# Substitutions in a nanobody against a DUF2147 domain-containing protein

A tryptophan sits in a short loop of the target, a DUF2147 domain-containing protein, between a pair of isoleucines and a proline. The site also includes an asparagine, an aspartate and two lysines. The binder is a 123-residue nanobody, and both chains are numbered sequentially, without an antibody numbering scheme. All structures and effects on binding described here are computed, not measured in a laboratory.

Target sequence: MLTMLFAMAAAAQSADSVVGTWHSPVKNGIIDIQKCGSSLCGTLQSGDDIKANPAAKDVNNKDEAQRGRQLKGIQMLSGFSWDGSAWSGGKVYNPSDGGTYSGKITPVDANSLKLRGCIIWPACKTDTWTRVR

Starting nanobody, the first baseline: EVQLVESGGGLVQPGGSLRLSCAASGFTFSSNNIIGWVRRAPGKGEELVARIYLAIGITYYADSVKGRFTISADISKNTAYLQMNSLRVEDTAVYYCARRKIDLEYFHASIIWGQGTLVTVSS

Predicted structure:
Amino acid sequence: MLTMLFAMAAAAQSADSVVGTWHSPVKNGIIDIQKCGSSLCGTLQSGDDIKANPAAKDVNNKDEAQRGRQLKGIQMLSGFSWDGSAWSGGKVYNPSDGGTYSGKITPVDANSLKLRGCIIWPACKTDTWTRVR
Amino acid sequence: EVQLVESGGGLVQPGGSLRLSCAASGFTFSSNNIIGWVRRAPGKGEELVARIYLAIGITYYADSVKGRFTISADISKNTAYLQMNSLRVEDTAVYYCARRKIDLEYFHASIIWGQGTLVTVSS
């Protein structure tokens, strides 16, 4: 009797499963993640402030020369390295205060990842991002 | 009217002690605050000396001050402290208190600085 061992193996999550478009619980941000060299690049595509004003600018940026750029399309994620289980050592830019904070991105499954961010140790949290596309 | 007021600086001999205070005015310390002490010595940049996360009481100290300095806070008195023992000439600096108000839900912070208090360690 050939067996019912068609167990659905859980798909192993690769480093590349984080590529795509993601929803963040922070201000309903929509972030587009791509590989850039050996790192990740993440750009802000939408969110509460952009929906309210599509021409909203990066006015809190600490670099005065960059304050005139639109929020849509800014780089929020950079500087990540794959450590074998997570994308670590990265930076997360928050236009709400112009701060750049540490970040770690862990793939969970095909449709979710975890972002752990620290404002200043030990003030850290982990959010779950869900795939849009 | 929101400010931090440092006090307790002054002249002290090597091996002596000082207690710095940082009193909040126009706001109250709360659990989502991180209180820190930063010093600037003559001709040098800023050095983070000590920090306390009020929610959980976790502290940090620079290697240069570990075992000699103690940060604490008394929320009921709206005041943070830096106890400085076994002072050395190289501890001479202006000491600044700072408060970070942490918002982990929206993942940002705001900061208030004091004006500084001078500590001079000299024979």

1. Is changing the binder's Tyr106 to Gln, in CDR3, likely to strengthen binding? No, it is predicted to weaken it greatly. Tyr106 rests against target Lys27 and makes a backbone hydrogen bond to target Asn94. The variant cannot be placed reliably, perhaps because glutamine lacks a broad ring to lay against the lysine. Tyr106 stays.

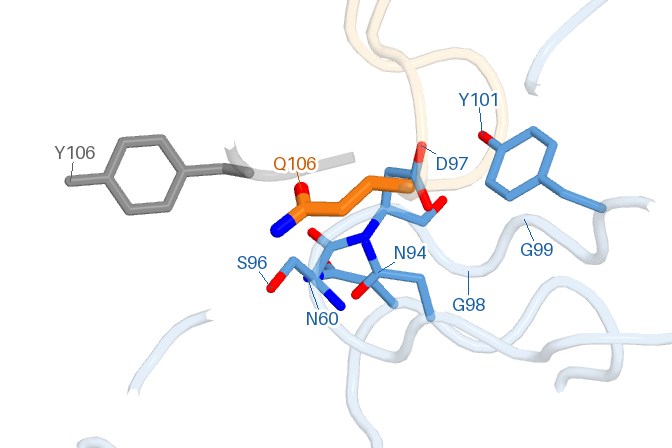
Tyr106 to Gln overlaid on the baseline pose, with the old side chain gray, the new one orange and target residues, including Asn94, Asp97 and Tyr101, blue. Each close-up shows one of several predicted models, with close polar atoms joined by dashes; the text goes by what most predictions agree on, which may be fewer bonds.

2. Does Leu104 to Ile, in CDR3, raise predicted binding? It doesn't; it lowers it sharply. Leu104 touches target Cys124, and its backbone bonds to target Lys125. The variant has no dependable pose. Isoleucine branches closer to the backbone, which may disturb that pairing, and Leu104 remains.

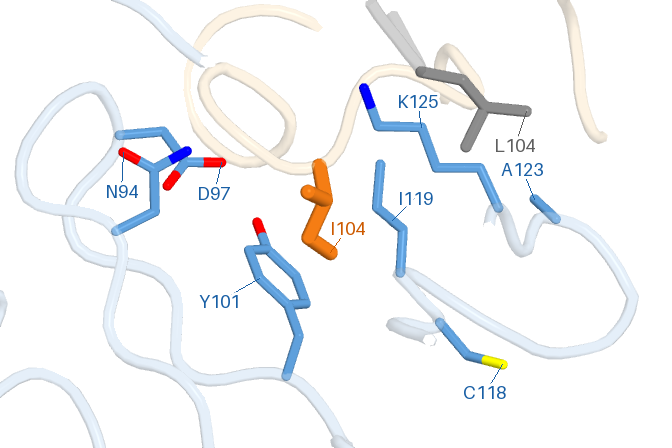
Leu104 to Ile overlaid on the baseline pose, near target Ile119, Ala123 and Lys125.

3. Ile56 to Asn in CDR2, with Arg100 to Asn in CDR3: keep, cut or indifferent? Cut; modelled binding is far worse. Ile56 only grazes target Pro122, while Arg100 lies against target Ile120. A short asparagine may not reach Ile120, but the new pose is uncertain and neither substitution is isolated.

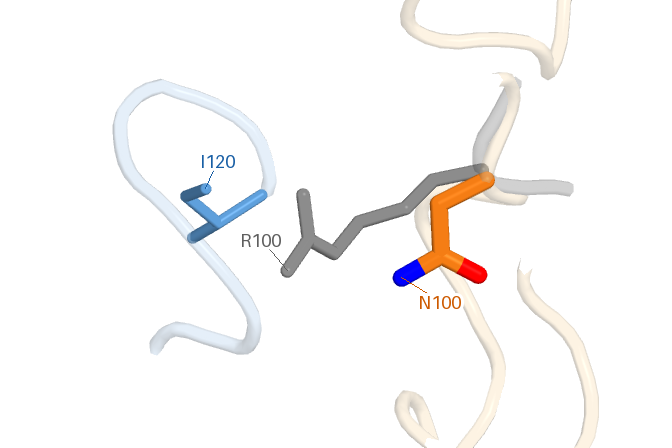
Arg100 to Asn overlaid on the baseline pose, beside target Ile120.

4. Is Arg51 to Tyr, in CDR2, likely to strengthen binding? Yes, the predicted gain is large. Arginine contacts target Ile120 and hydrogen-bonds to the backbone of target Trp121. Tyrosine does both and also packs against the tryptophan, so its ring probably suits this nonpolar patch better. Tyr51 joins the baseline.

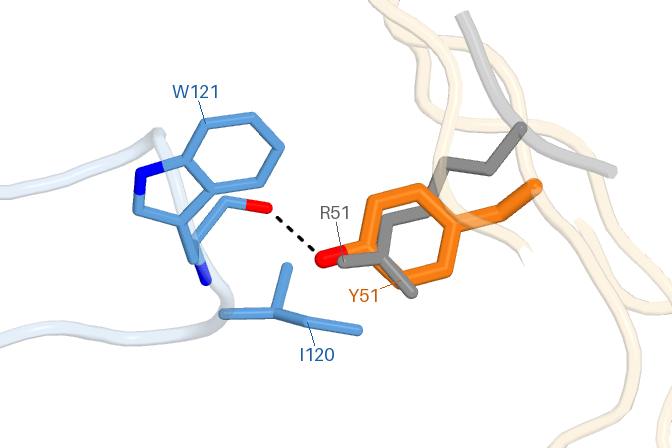
Arg51 to Tyr beside target Ile120 and Trp121.

5. Does Tyr51 to Arg, with Ala109 to Ser in CDR3, raise predicted binding? It doesn't; it lowers it greatly, so both are dropped. The baseline has Tyr51 against target Trp121 and the Ala109 backbone bonded to target Asp97, whereas the variant finds no trustworthy placement. Losing the ring probably contributes, and serine may add to the cost.

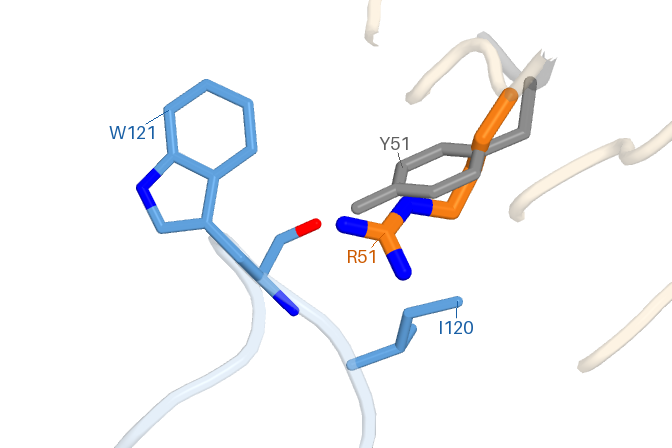
Tyr51 to Arg overlaid on the baseline pose, beside target Ile120 and Trp121.

6. What is the call on Ile56 to Met, with Glu105 to Val in CDR3? Cut; computed binding worsens greatly. Ile56 has little contact to lose, but the Glu105 backbone bonds to target Lys125. Branched, nonpolar valine might unsettle that stretch, although two substitutions and an unreliable pose leave the cause open.

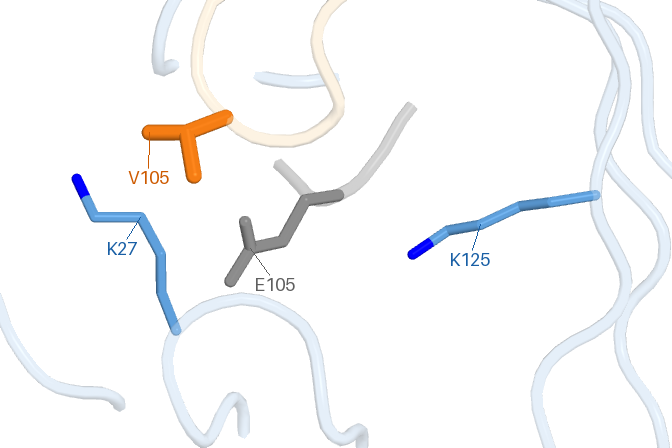
Glu105 to Val overlaid on the baseline pose, near target Lys27 and Lys125.

7. Are Ile56 to Thr and, in CDR3, His108 to Ser likely to strengthen binding together? Yes, the prediction improves. Position 56 still brushes target Pro122, and position 108 still meets target Asp97, so the contacts do not explain the gain. Both small polar residues enter the baseline, with neither earning separate credit.

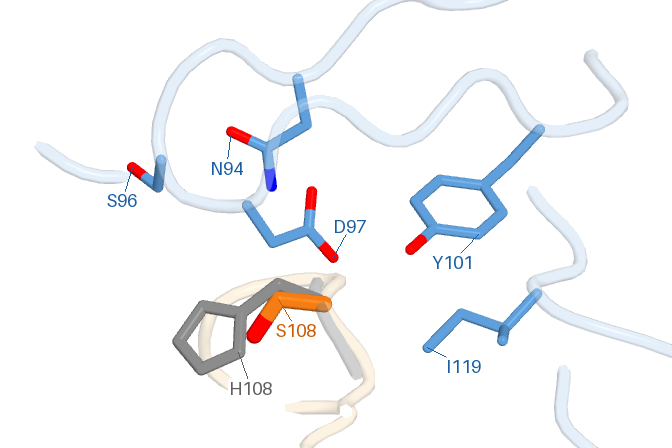
His108 to Ser near target Asn94, Ser96 and Asp97.

8. Does Tyr53 to Trp in CDR2, with Ser108 to His, raise predicted binding? It doesn't; it lowers it. Either ring at 53 covers target Pro122 and Ala123, and either residue at 108 touches target Asp97. The cost could lie in tryptophan's bulk or in undoing part of step 7. The baseline stands.

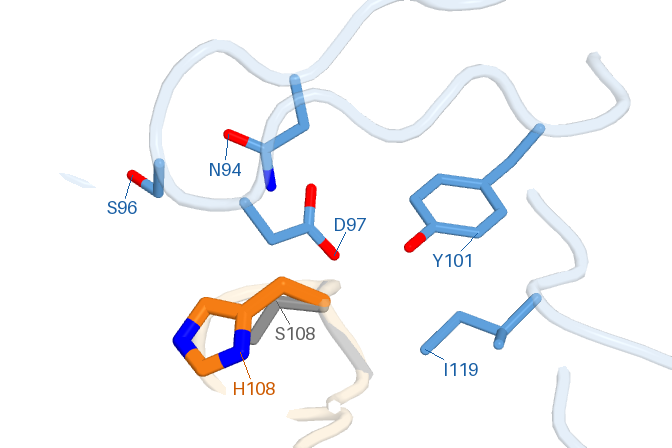
Ser108 to His near target Asn94, Ser96 and Asp97.

9. Tyr51 to Leu: keep, cut or indifferent? Cut; expected binding falls steeply. Leucine still reaches target Ile120 but loses both the packing against target Trp121 and the hydrogen bond to its backbone. Hydrophobicity alone seems a poor replacement for a ring tipped with a hydroxyl.

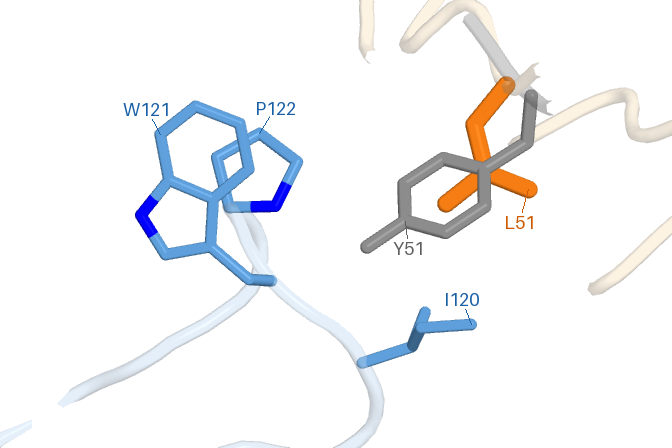
Tyr51 to Leu beside target Ile120, Trp121 and Pro122.

10. Is Glu105 to Gln likely to strengthen binding? No, it is predicted to be about neutral. The hydrogen bond to target Lys125 uses the binder's backbone and survives, which suggests that the negative charge is dispensable. Glu105 stays.

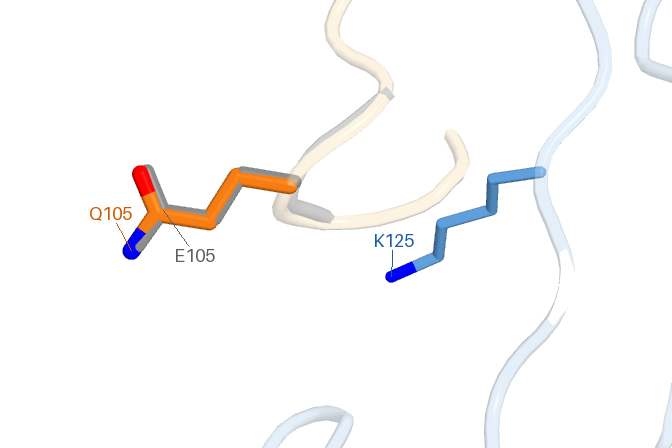
Glu105 to Gln beside target Lys125.

11. Does Glu105 to Asp, with Ala109 to Gln, raise modelled binding? It doesn't; it lowers it sharply, and neither is kept. The original residues make backbone bonds to target Lys125 and Asp97, respectively, while the variant has no credible pose. Aspartate may alter the loop's shape, or glutamine may crowd the interface.

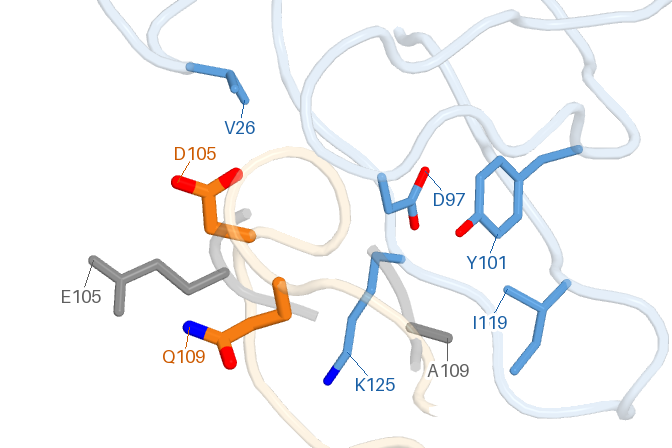
Glu105 to Asp and Ala109 to Gln, with target Asp97, Tyr101 and Lys125.

12. What is the call on Tyr51 to Arg alone? Cut; predicted binding worsens. Arginine preserves the contact with target Ile120 and the bond to the backbone of target Trp121, but gives up the tryptophan packing. This supports the reading of step 4, though the gap is smaller here.

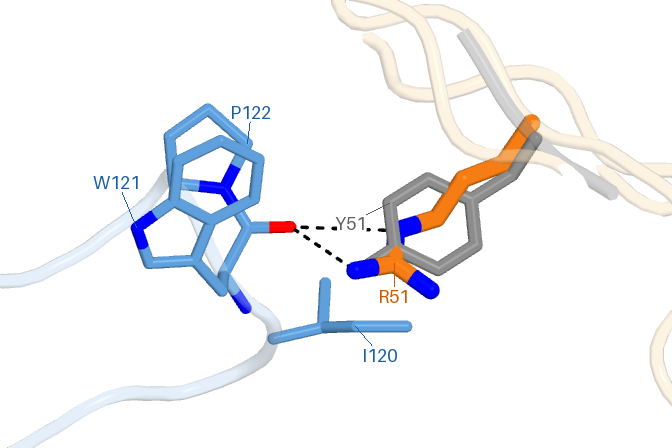
Tyr51 to Arg beside target Ile120, Trp121 and Pro122.

13. Is Ser108 to Arg likely to strengthen binding? Yes, the prediction improves. Arginine maintains contact with target Asp97 and adds a hydrogen bond to target Ser96. That bond, perhaps helped by the aspartate's opposite charge, appears to outweigh coming close to the positive target Lys27. Arg108 joins the baseline.

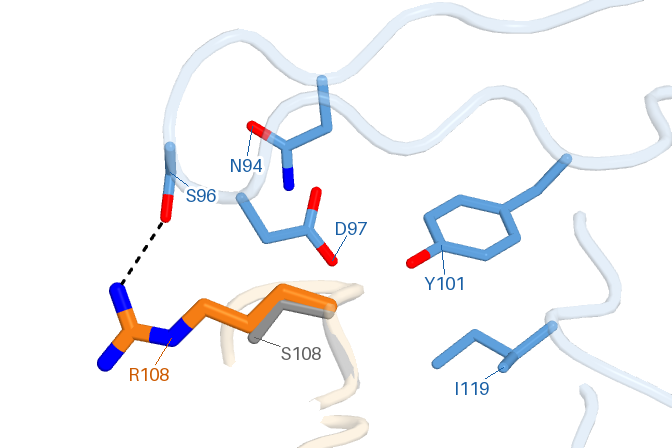
Ser108 to Arg near target Asn94, Ser96 and Asp97.

14. Does Arg100 to Phe raise computed binding? It doesn't; it lowers it. Phenylalanine only skims target Ile120, and binder Arg108 loses its bond to target Ser96. A flexible arginine may fit against the isoleucine better than a rigid ring does. Arg100 stays.

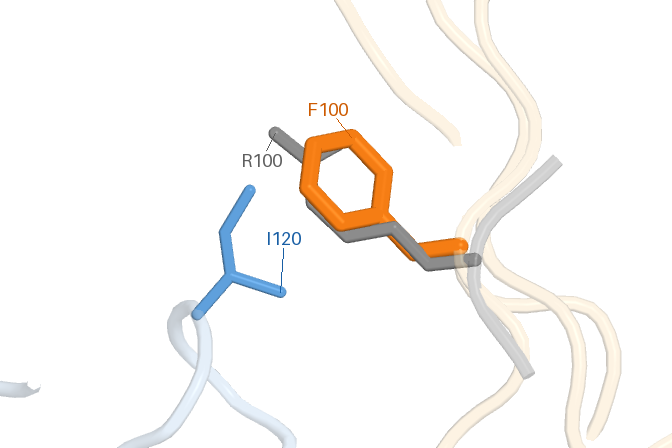
Arg100 to Phe beside target Ile120.

15. Ile34 to Val, in CDR1: keep, cut or indifferent? Indifferent; predicted binding is about flat. Isoleucine lightly touches target Ile120 and Ala123, while valine settles against Ile120 alone. The trade seems even, and the baseline retains Ile34.

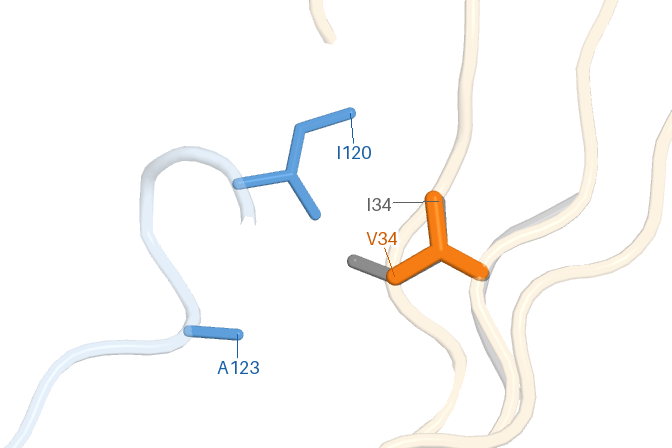
Ile34 to Val near target Ile120 and Ala123.

16. Is Ile102 to Phe, in CDR3, likely to strengthen binding? No, a large loss is predicted. Both residues contact target Ile119 and Ala123. Elsewhere, binder Leu104 gains contact with target Lys125, while binder Arg108 moves away from target Lys27 and loses its bond to target Ser96. The larger ring may displace the loop, and Ile102 stays.

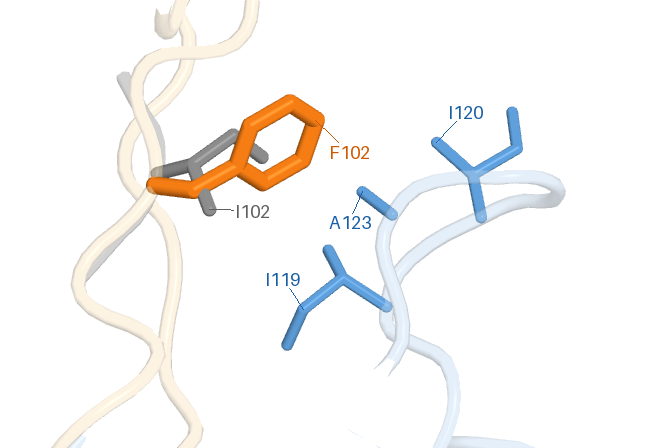
Ile102 to Phe beside target Ile119, Ile120 and Ala123.

17. Does Arg108 to Ile raise predicted binding? It doesn't; it lowers it greatly. Isoleucine touches target Ser96 and Asp97 without the hydrogen bond, and binder Phe107 loses contact with target Val92. A branched hydrocarbon probably suits this polar loop poorly, even though it removes the like charge near target Lys27. Arg108 remains.

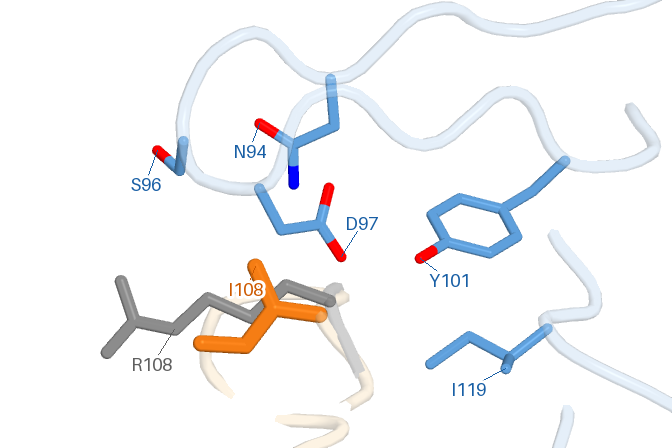
Arg108 to Ile near target Asn94, Ser96 and Asp97.

The best design is the baseline from step 13. It carries Arg51 to Tyr, Ile56 to Thr and His108 to Arg, and is predicted to bind far better than the start.

Final sequence: EVQLVESGGGLVQPGGSLRLSCAASGFTFSSNNIIGWVRRAPGKGEELVAYIYLATGITYYADSVKGRFTISADISKNTAYLQMNSLRVEDTAVYYCARRKIDLEYFRASIIWGQGTLVTVSS

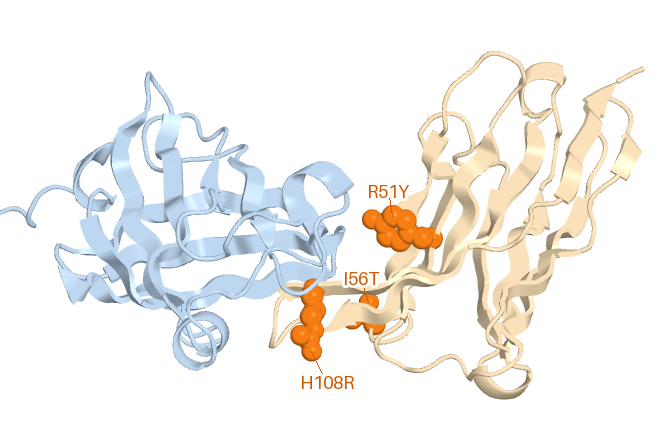
The final complex, with the target pale blue, the binder pale orange and side chains that differ from the start as orange spheres.

Against the target's nonpolar stretch from Ile119 to Ala123, the predictions favor close-fitting side chains. Binder position 51 does best with tyrosine, which offers both a ring and a hydrogen bond, alongside Tyr53, Ile58, Arg100 and Ile102. At the target's polar Ser96 and Asp97, they favor a long hydrogen-bond donor, arginine, at binder position 108.

CDR3 also supplies backbone hydrogen bonds from positions 104 to 107 and 109. Here the predictions favor retaining Leu104 and Tyr106, while binder Phe107, never varied, lies against target Val92, Tyr101 and Gly117 to Ile119. Glutamine at binder position 105 and valine at 34 are tolerated. The predictions argue against leucine or arginine at 51, phenylalanine at 100 or 102, isoleucine at 104 or 108, and glutamine at 106. Enlarging Ala109 also looks risky, though it is tried only alongside other substitutions.